Variants of a minibinder against a UPF0033 domain-containing protein

The binder covers a largely helical surface, with adjoining loops, on a UPF0033 domain-containing protein from Hyphomicrobiales. This surface mixes leucines, prolines and other nonpolar residues with charged and polar ones.

Target sequence: MENHRQLISDQENTPVYDLRGLKCPLPVLKTRNRLEKMASGALLWVEATDPLSGIDLPHFCVQEGHSLIAQEREGTLHRFLIRRK

Starting binder, 93 residues: SPERRARMKKYFKKFKELVDAGDDKAAKKLLSKMSIEDKGAFSKYAFYAMLAALGAEEYIEDQIDEIYEAFMERFGDLYDKMHSLLVEVLDDR

This is the structural model for those sequences.
């Protein structure tokens, strides 16, 4: 119950960082900065439309030690669910 | 891995030389030969190398616009070329 309830609550309250329309490197720069302000384990949705984001943001997560929980693509829109390390 | 990092450094040096020479076809061919994993590692290496060259590995939100402007002034042509060619390679399969 507690783990399930916490996961549902986290998803419902997960902020969405709208970085659509921004060209690399701006999405990575802004995501790194936003995550550094967040508590360890907190979740963030990032939305980006730069086609290179499908490569750059996942690799940013691995190198910085964040977890990429989910990645969705809808046309040119990429959505990344990132758990701050 | 140190081996991948050394390979990415070599790729980046070659890529920059080809772009500087105006040989976009050779630059695209270099990218197309990379595995999917290496393409991501290459893009990441290039980004952090450029960021490090600006002394901007650490920054606060107030500095992001300034860093972006400096990045694009110094590295914008190279980064835009890398970006466009990677997109083309990914679209080609």
């Amino acid at each position: 119950m507690e783990n399930h309830r916490q996961l549902i609550s986290d998803q419902e309250n997960t902020p969405v960082y709208d970085l659509r329309g921004l060209k690399c490197p701006l999405p990575v720069l802004k995501t790194r900065n936003r995550l550094e302000k967040m508590a360890s384990g907190a979740l963030l949705w990032v939305e980006a439309t730069d086609p290179l984001s499908g490569i750059d943001l996942p690799h940013f997560c691995v190198q910085e030690g964040h977890s990429l929980i989910a990645q969705e693509r809808e046309g040119t829109l990429h959505r990344f669910l990132i758990r701050r390390k | 891995s140190p081996e991948r990092r050394a390979r990415m450094k070599k790729y980046f040096k070659k890529f920059k030389e080809l772009v500087d020479a105006g040989d976009d076809k050779a630059a695209k061919k270099l990218l197309s030969k990379m595995s999917i994993e290496d393409k991501g590692a290459f893009s990441k290496y290039a980004f952090y190398a450029m960021l490090a060259a600006l002394g901007a590995e650490e920054y606060i939100e107030d500095q992001i616009d300034e860093i972006y402007e400096a990045f694009m002034e110094r590295f914008g042509d190279l980064y835009d070329k890398m970006h466009s060619l990677l997109v083309e390679v990914l679209d080609d399969r």

All structures and outcomes here are computed rather than measured, and real binding may differ. Each trial mutates the parent sequence, meaning the best design so far.

1. Problem: Can D to L at position 80 with L to V at position 86 be regarded as beneficial for predicted binding? Solution: No, the pair is predicted to be detrimental. Both mutations lie in binder helix 4. Neither the start nor the variant is placed reliably on the target, so contacts cannot explain the result.

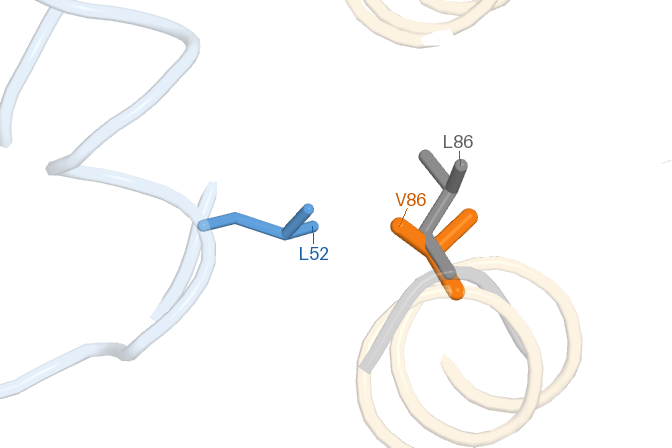
L to V at position 86 near target L52, with the old side chain gray, the new one orange and target residues blue. Dashes in these pictures mark polar contacts in a single prediction; the text follows the consensus of the predictions, so the two can differ.

2. Problem: Is the variant with Y to F at position 79 and H to K at position 83 expected to outperform the parent sequence? Solution: No, it is expected to underperform. Binder helix 4 loses a hydroxyl and trades an imidazole for a flexible cation, but the binding arrangement remains too uncertain to interpret. The start stays the parent sequence.

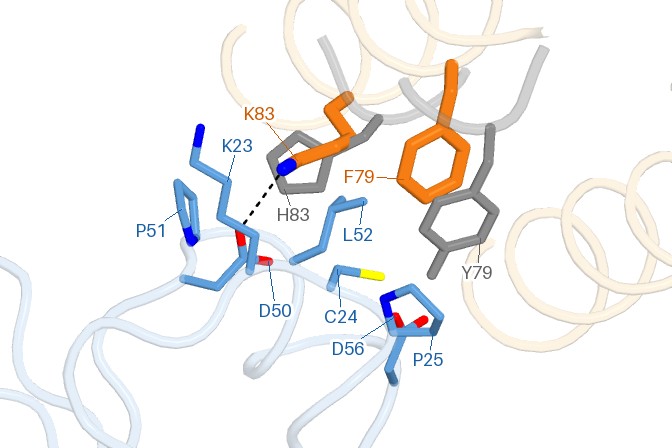
Y to F at position 79 and H to K at position 83, with target residues including C24, P25, D50 and P51.

3. Problem: Would you expect F to Q at position 47 with Y to D at position 48 to loosen the binder's hold? Solution: No, the predicted hold tightens greatly. A credible complex now appears: on binder helix 3, Q47 rests against target P25 and hydrogen bonds to target D56, while D48 hydrogen bonds to target Q63. Polar groups probably suit these hydrogen-bonding partners better than two aromatic rings, though neither mutation can be credited alone. Both are carried forward.

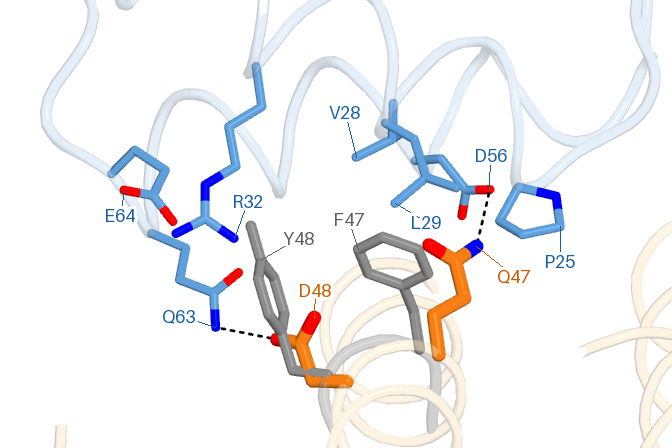
F to Q at position 47 and Y to D at position 48, with target residues including P25, D56 and Q63.

4. Problem: For F to V at position 71, which way does predicted binding move? Solution: Downward: it deteriorates in the model. F71, in binder helix 4, lies against target P25, whereas valine makes no lasting contact and is probably too short. Binder D65 gains a salt bridge to target K30, but other contacts go, including binder L51 against target L29.

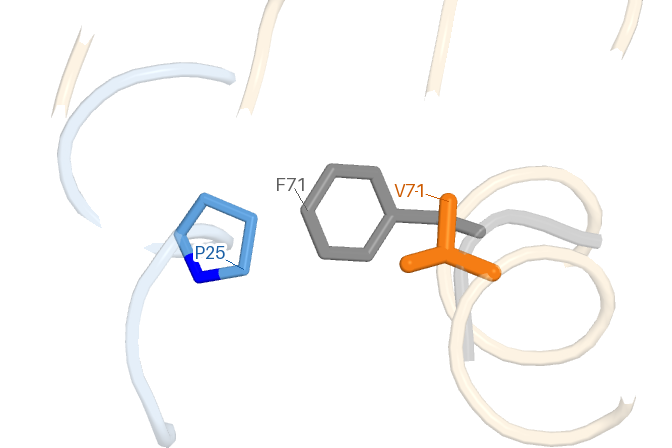
F to V at position 71, beside target P25.

5. Problem: Could E to H at position 37 with K to V at position 39 weaken the modelled interaction? Solution: Yes, it is predicted to weaken sharply. Before and after, these helix 3 positions only graze target H59 and I55, respectively. Binder I36 and Q47 lose their packing against target I55 and P25, so removing the two charges may disturb how the helix sits.

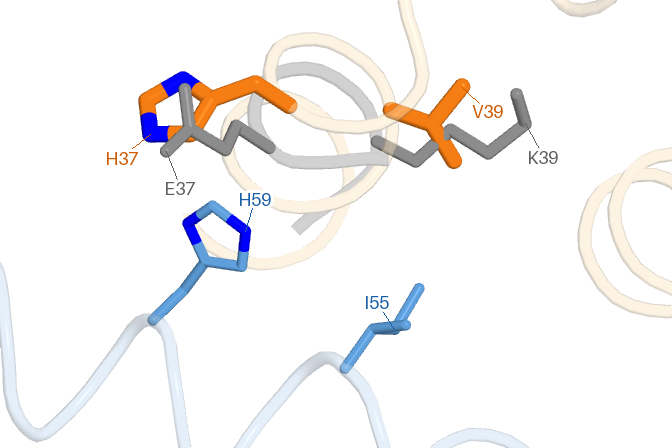
E to H at position 37 and K to V at position 39, with target I55 and H59.

6. Problem: Can G to Q at position 40 be considered helpful for engaging the target? Solution: No, it is predicted to be highly detrimental. Glycine in binder helix 3 scarcely meets target I55 and H59. Glutamine presses against both, but binder I36 and L51 lose their packing on target I55 and L29. The added bulk may prop the helix away.

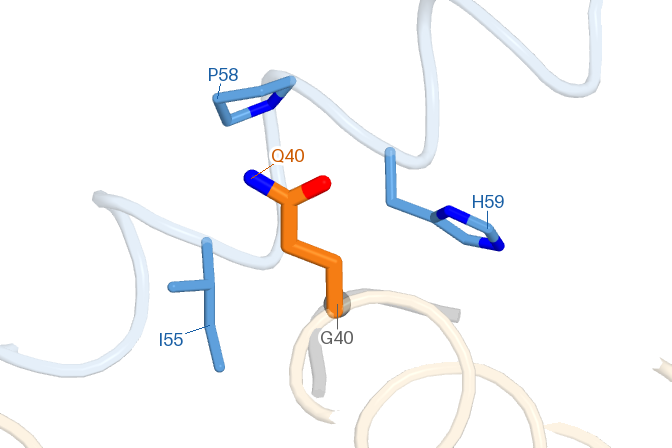
G to Q at position 40, with target I55, P58 and H59.

7. Problem: Is it correct to say that F to Y at position 71 outperforms the parent sequence? Solution: No, it underperforms by a wide margin in the prediction. Either ring sits against target P25, so the contacts do not explain the drop. The added hydroxyl may be poorly accommodated in this parent sequence.

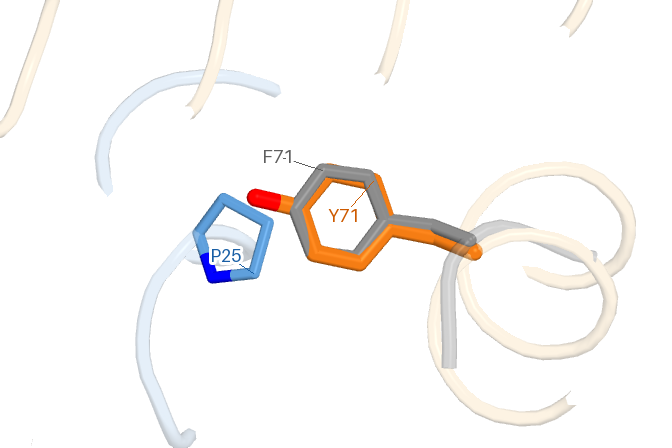
F to Y at position 71, beside target P25.

8. Problem: Would you expect I to L at position 67 with Y to F at position 79 to loosen the hold? Solution: Yes, the modelled hold loosens. In binder helix 4, L67 gains a contact with target L29, and F79 covers target C24 and P25 as tyrosine does. Binder K44 stops packing against target Q63. Either the reshaped aliphatic side chain or the missing hydroxyl could be responsible.

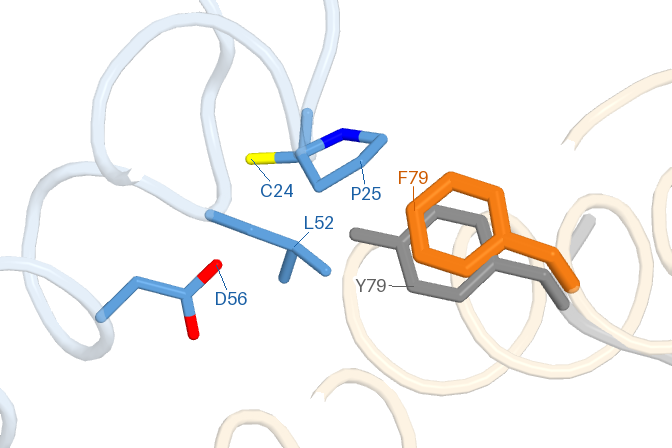
Y to F at position 79, with target C24, P25, L52 and D56.

9. Problem: For A to Q at position 41 with Y to A at position 79, what is the direction of any change? Solution: Steeply downward: predicted binding is far poorer. In the parent sequence, A41 brushes target H59 and Y79 covers target C24 and P25, but the variant cannot be placed with confidence. Crowding on binder helix 3, loss of the ring on helix 4, or both may be the cause.

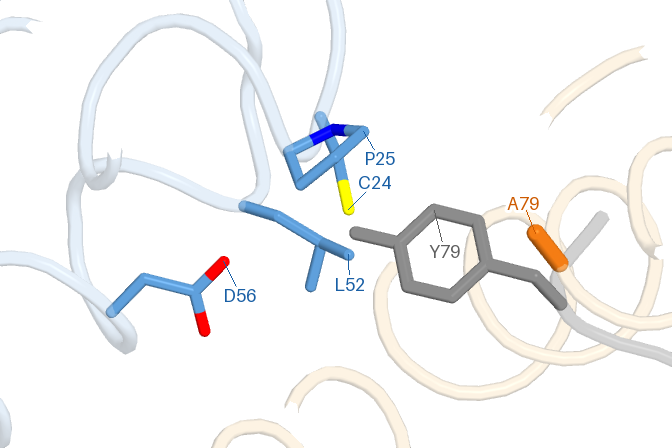
Y to A at position 79, with target C24, P25, L52 and D56.

10. Problem: Could Y to W at position 59 weaken the interaction? Solution: Yes, weaker binding is expected. In this binder loop, both residues hydrogen bond to the backbone of target L29 and lean on target L29 and R32. Binder E61 exchanges its salt bridge to target K37 for links to target K30 and N33, suggesting that the larger ring shifts its neighbours.

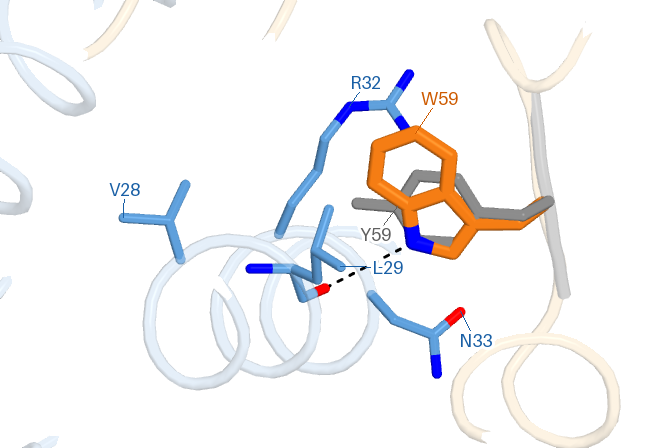
Y to W at position 59, with target V28, L29, R32 and N33.

11. Problem: Can I to E at position 36 be regarded as beneficial? Solution: No, it is computed to be detrimental. I36, in binder helix 3, makes a nonpolar contact with target I55 that glutamate does not maintain. A carboxylate is probably a poor partner for that hydrocarbon side chain.

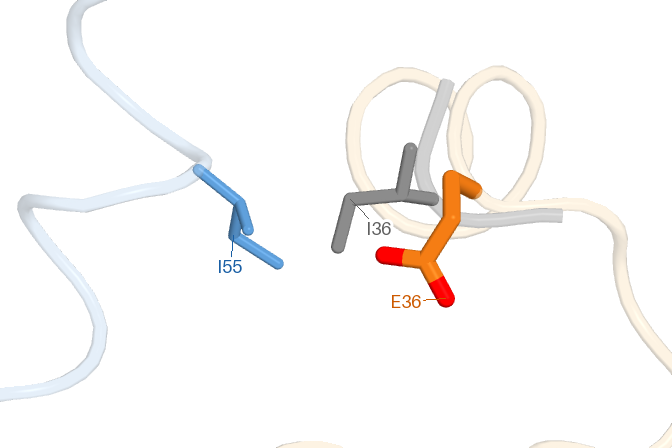
I to E at position 36, beside target I55.

12. Problem: Is it fair to say that E to D at position 61 outperforms the parent sequence? Solution: No, predicted performance is on par. Both acids, in binder helix 4, form a salt bridge with target K37, so charge may matter more than length. Target N33 gains contacts with binder D61 and Y59 but loses one with binder I64. The parent sequence keeps E61.

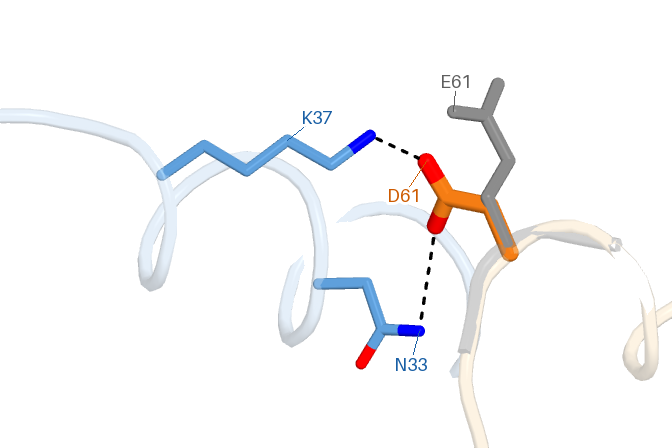
E to D at position 61, with target N33 and K37.

13. Problem: Would you expect F to Y at position 71 with Y to H at position 79 to loosen the hold? Solution: No, the predicted hold tightens. Binder Y71 stays against target P25. Binder H79 gives up contact with that proline but still touches target C24 and adds a hydrogen bond to its backbone. Binder Q47 shifts from target P25 to C24, and binder H83 reaches target P51. Because Y71 alone fares far worse in trial 7, the benefit points to histidine, at least alongside Y71, perhaps through its new bond. Both mutations are carried forward.

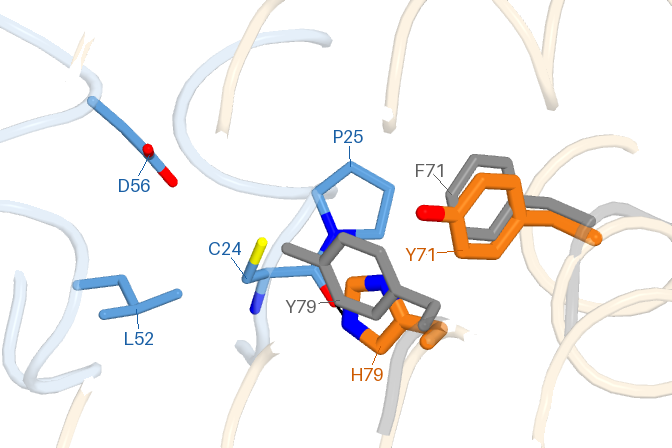
F to Y at position 71 and Y to H at position 79, with target C24, P25, L52 and D56.

14. Problem: For Q to V at position 47, which way does binding move? Solution: Neither way: predicted binding stays about the same. Binder Q47 touches target C24 and hydrogen bonds to target D56, whereas valine sits against target P25. That nonpolar contact, with renewed packing of binder K44 on target Q63, may offset the lost bond. The parent sequence keeps Q47.

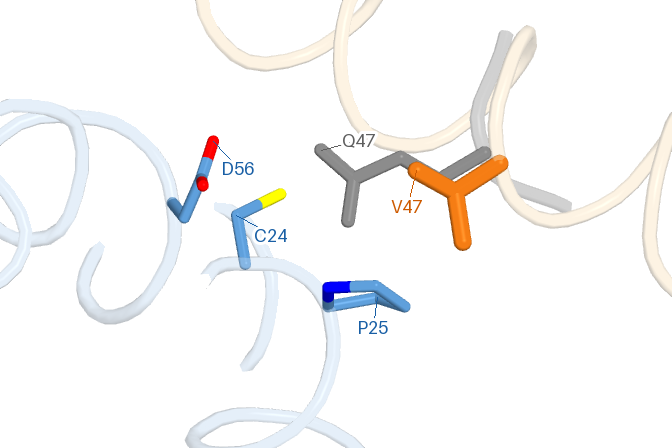
Q to V at position 47, with target C24, P25 and D56.

15. Problem: Could K to V at position 44 weaken the interaction? Solution: Unlikely; it is predicted to strengthen it. K44, in binder helix 3, contacts target V28, H59 and F60 and hydrogen bonds to target Q63, while valine nestles against target D56 and H59. Binder Q47 regains target P25, and binder D48 forms a salt bridge with target R32. Removing the long cation may free D48 for that pairing. V44 is carried forward.

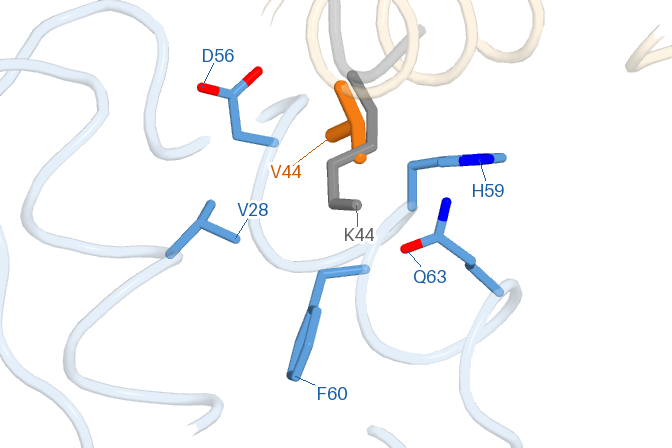
K to V at position 44, with target V28, D56, H59, F60 and Q63.

16. Problem: Can V to H at position 44 with Q to W at position 47 be regarded as beneficial? Solution: No, the pair is predicted to be severely detrimental. Binder H44 adds target V28, F60 and a bond to the D56 backbone to valine's contacts. Binder W47 keeps target P25 but trades target C24 and D56 for V28 and L29. Meanwhile, binder D48 loses target R32 and Q63, and binder A41 loses target H59. Together the two rings probably crowd helix 3 out of position.

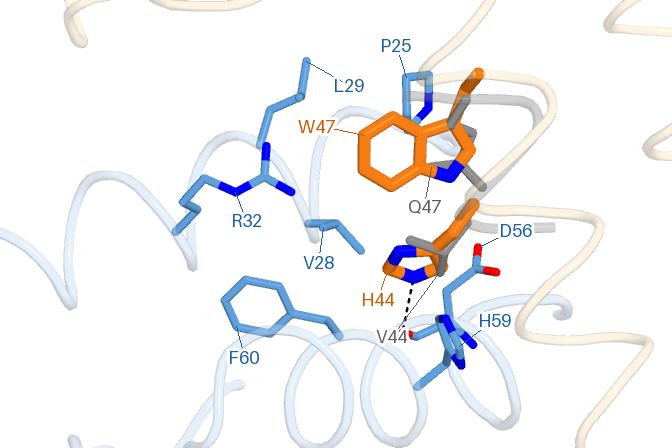
V to H at position 44 and Q to W at position 47, with target residues including P25, V28, D56 and H59.

The best design overall comes from trial 15, retains the mutations of trials 3 and 13, and is predicted to bind far better than the start, with a confidently modelled interface.

Final sequence: SPERRARMKKYFKKFKELVDAGDDKAAKKLLSKMSIEDKGAFSVYAQDAMLAALGAEEYIEDQIDEIYEAYMERFGDLHDKMHSLLVEVLDDR

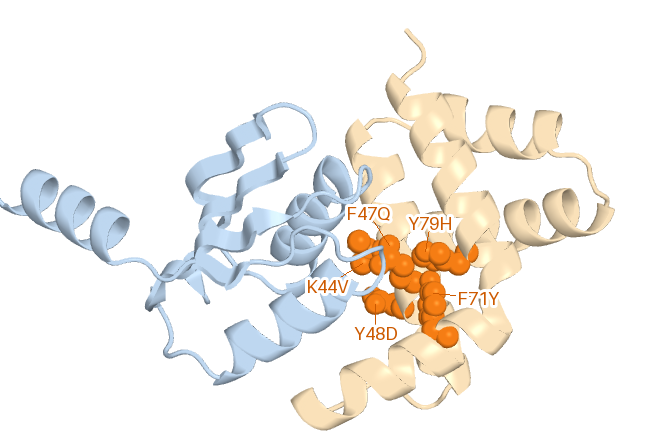
The whole final complex, with the target pale blue, the binder pale orange and side chains that differ from the start as orange spheres.

The predictions favor a binder that covers the target's nonpolar residues with aliphatic or aromatic side chains: binder I36 and L90 on target I55, binder L86 and V87 on target L52, binder L51, Y59 and I64 on target L29, and binder rings at 68 and 71 on target P25. Polar contacts complete the interface. Binder H79 and H83 hydrogen bond to the target's C24 backbone and D50, and binder acids at 48 and 61 pair with target R32 and K37. Binder S43 and Q47 bond to target D56, although valine serves about as well at 47.

On binder helix 3, the predictions favor glycine at 40 and compact valine at 44. They disfavor an acid at 36, replacing E37 and K39 together with histidine and valine, and paired rings at 44 and 47. Elsewhere on the binder, they argue against tryptophan at 59, valine at 71, and tyrosine at 71 without histidine at 79.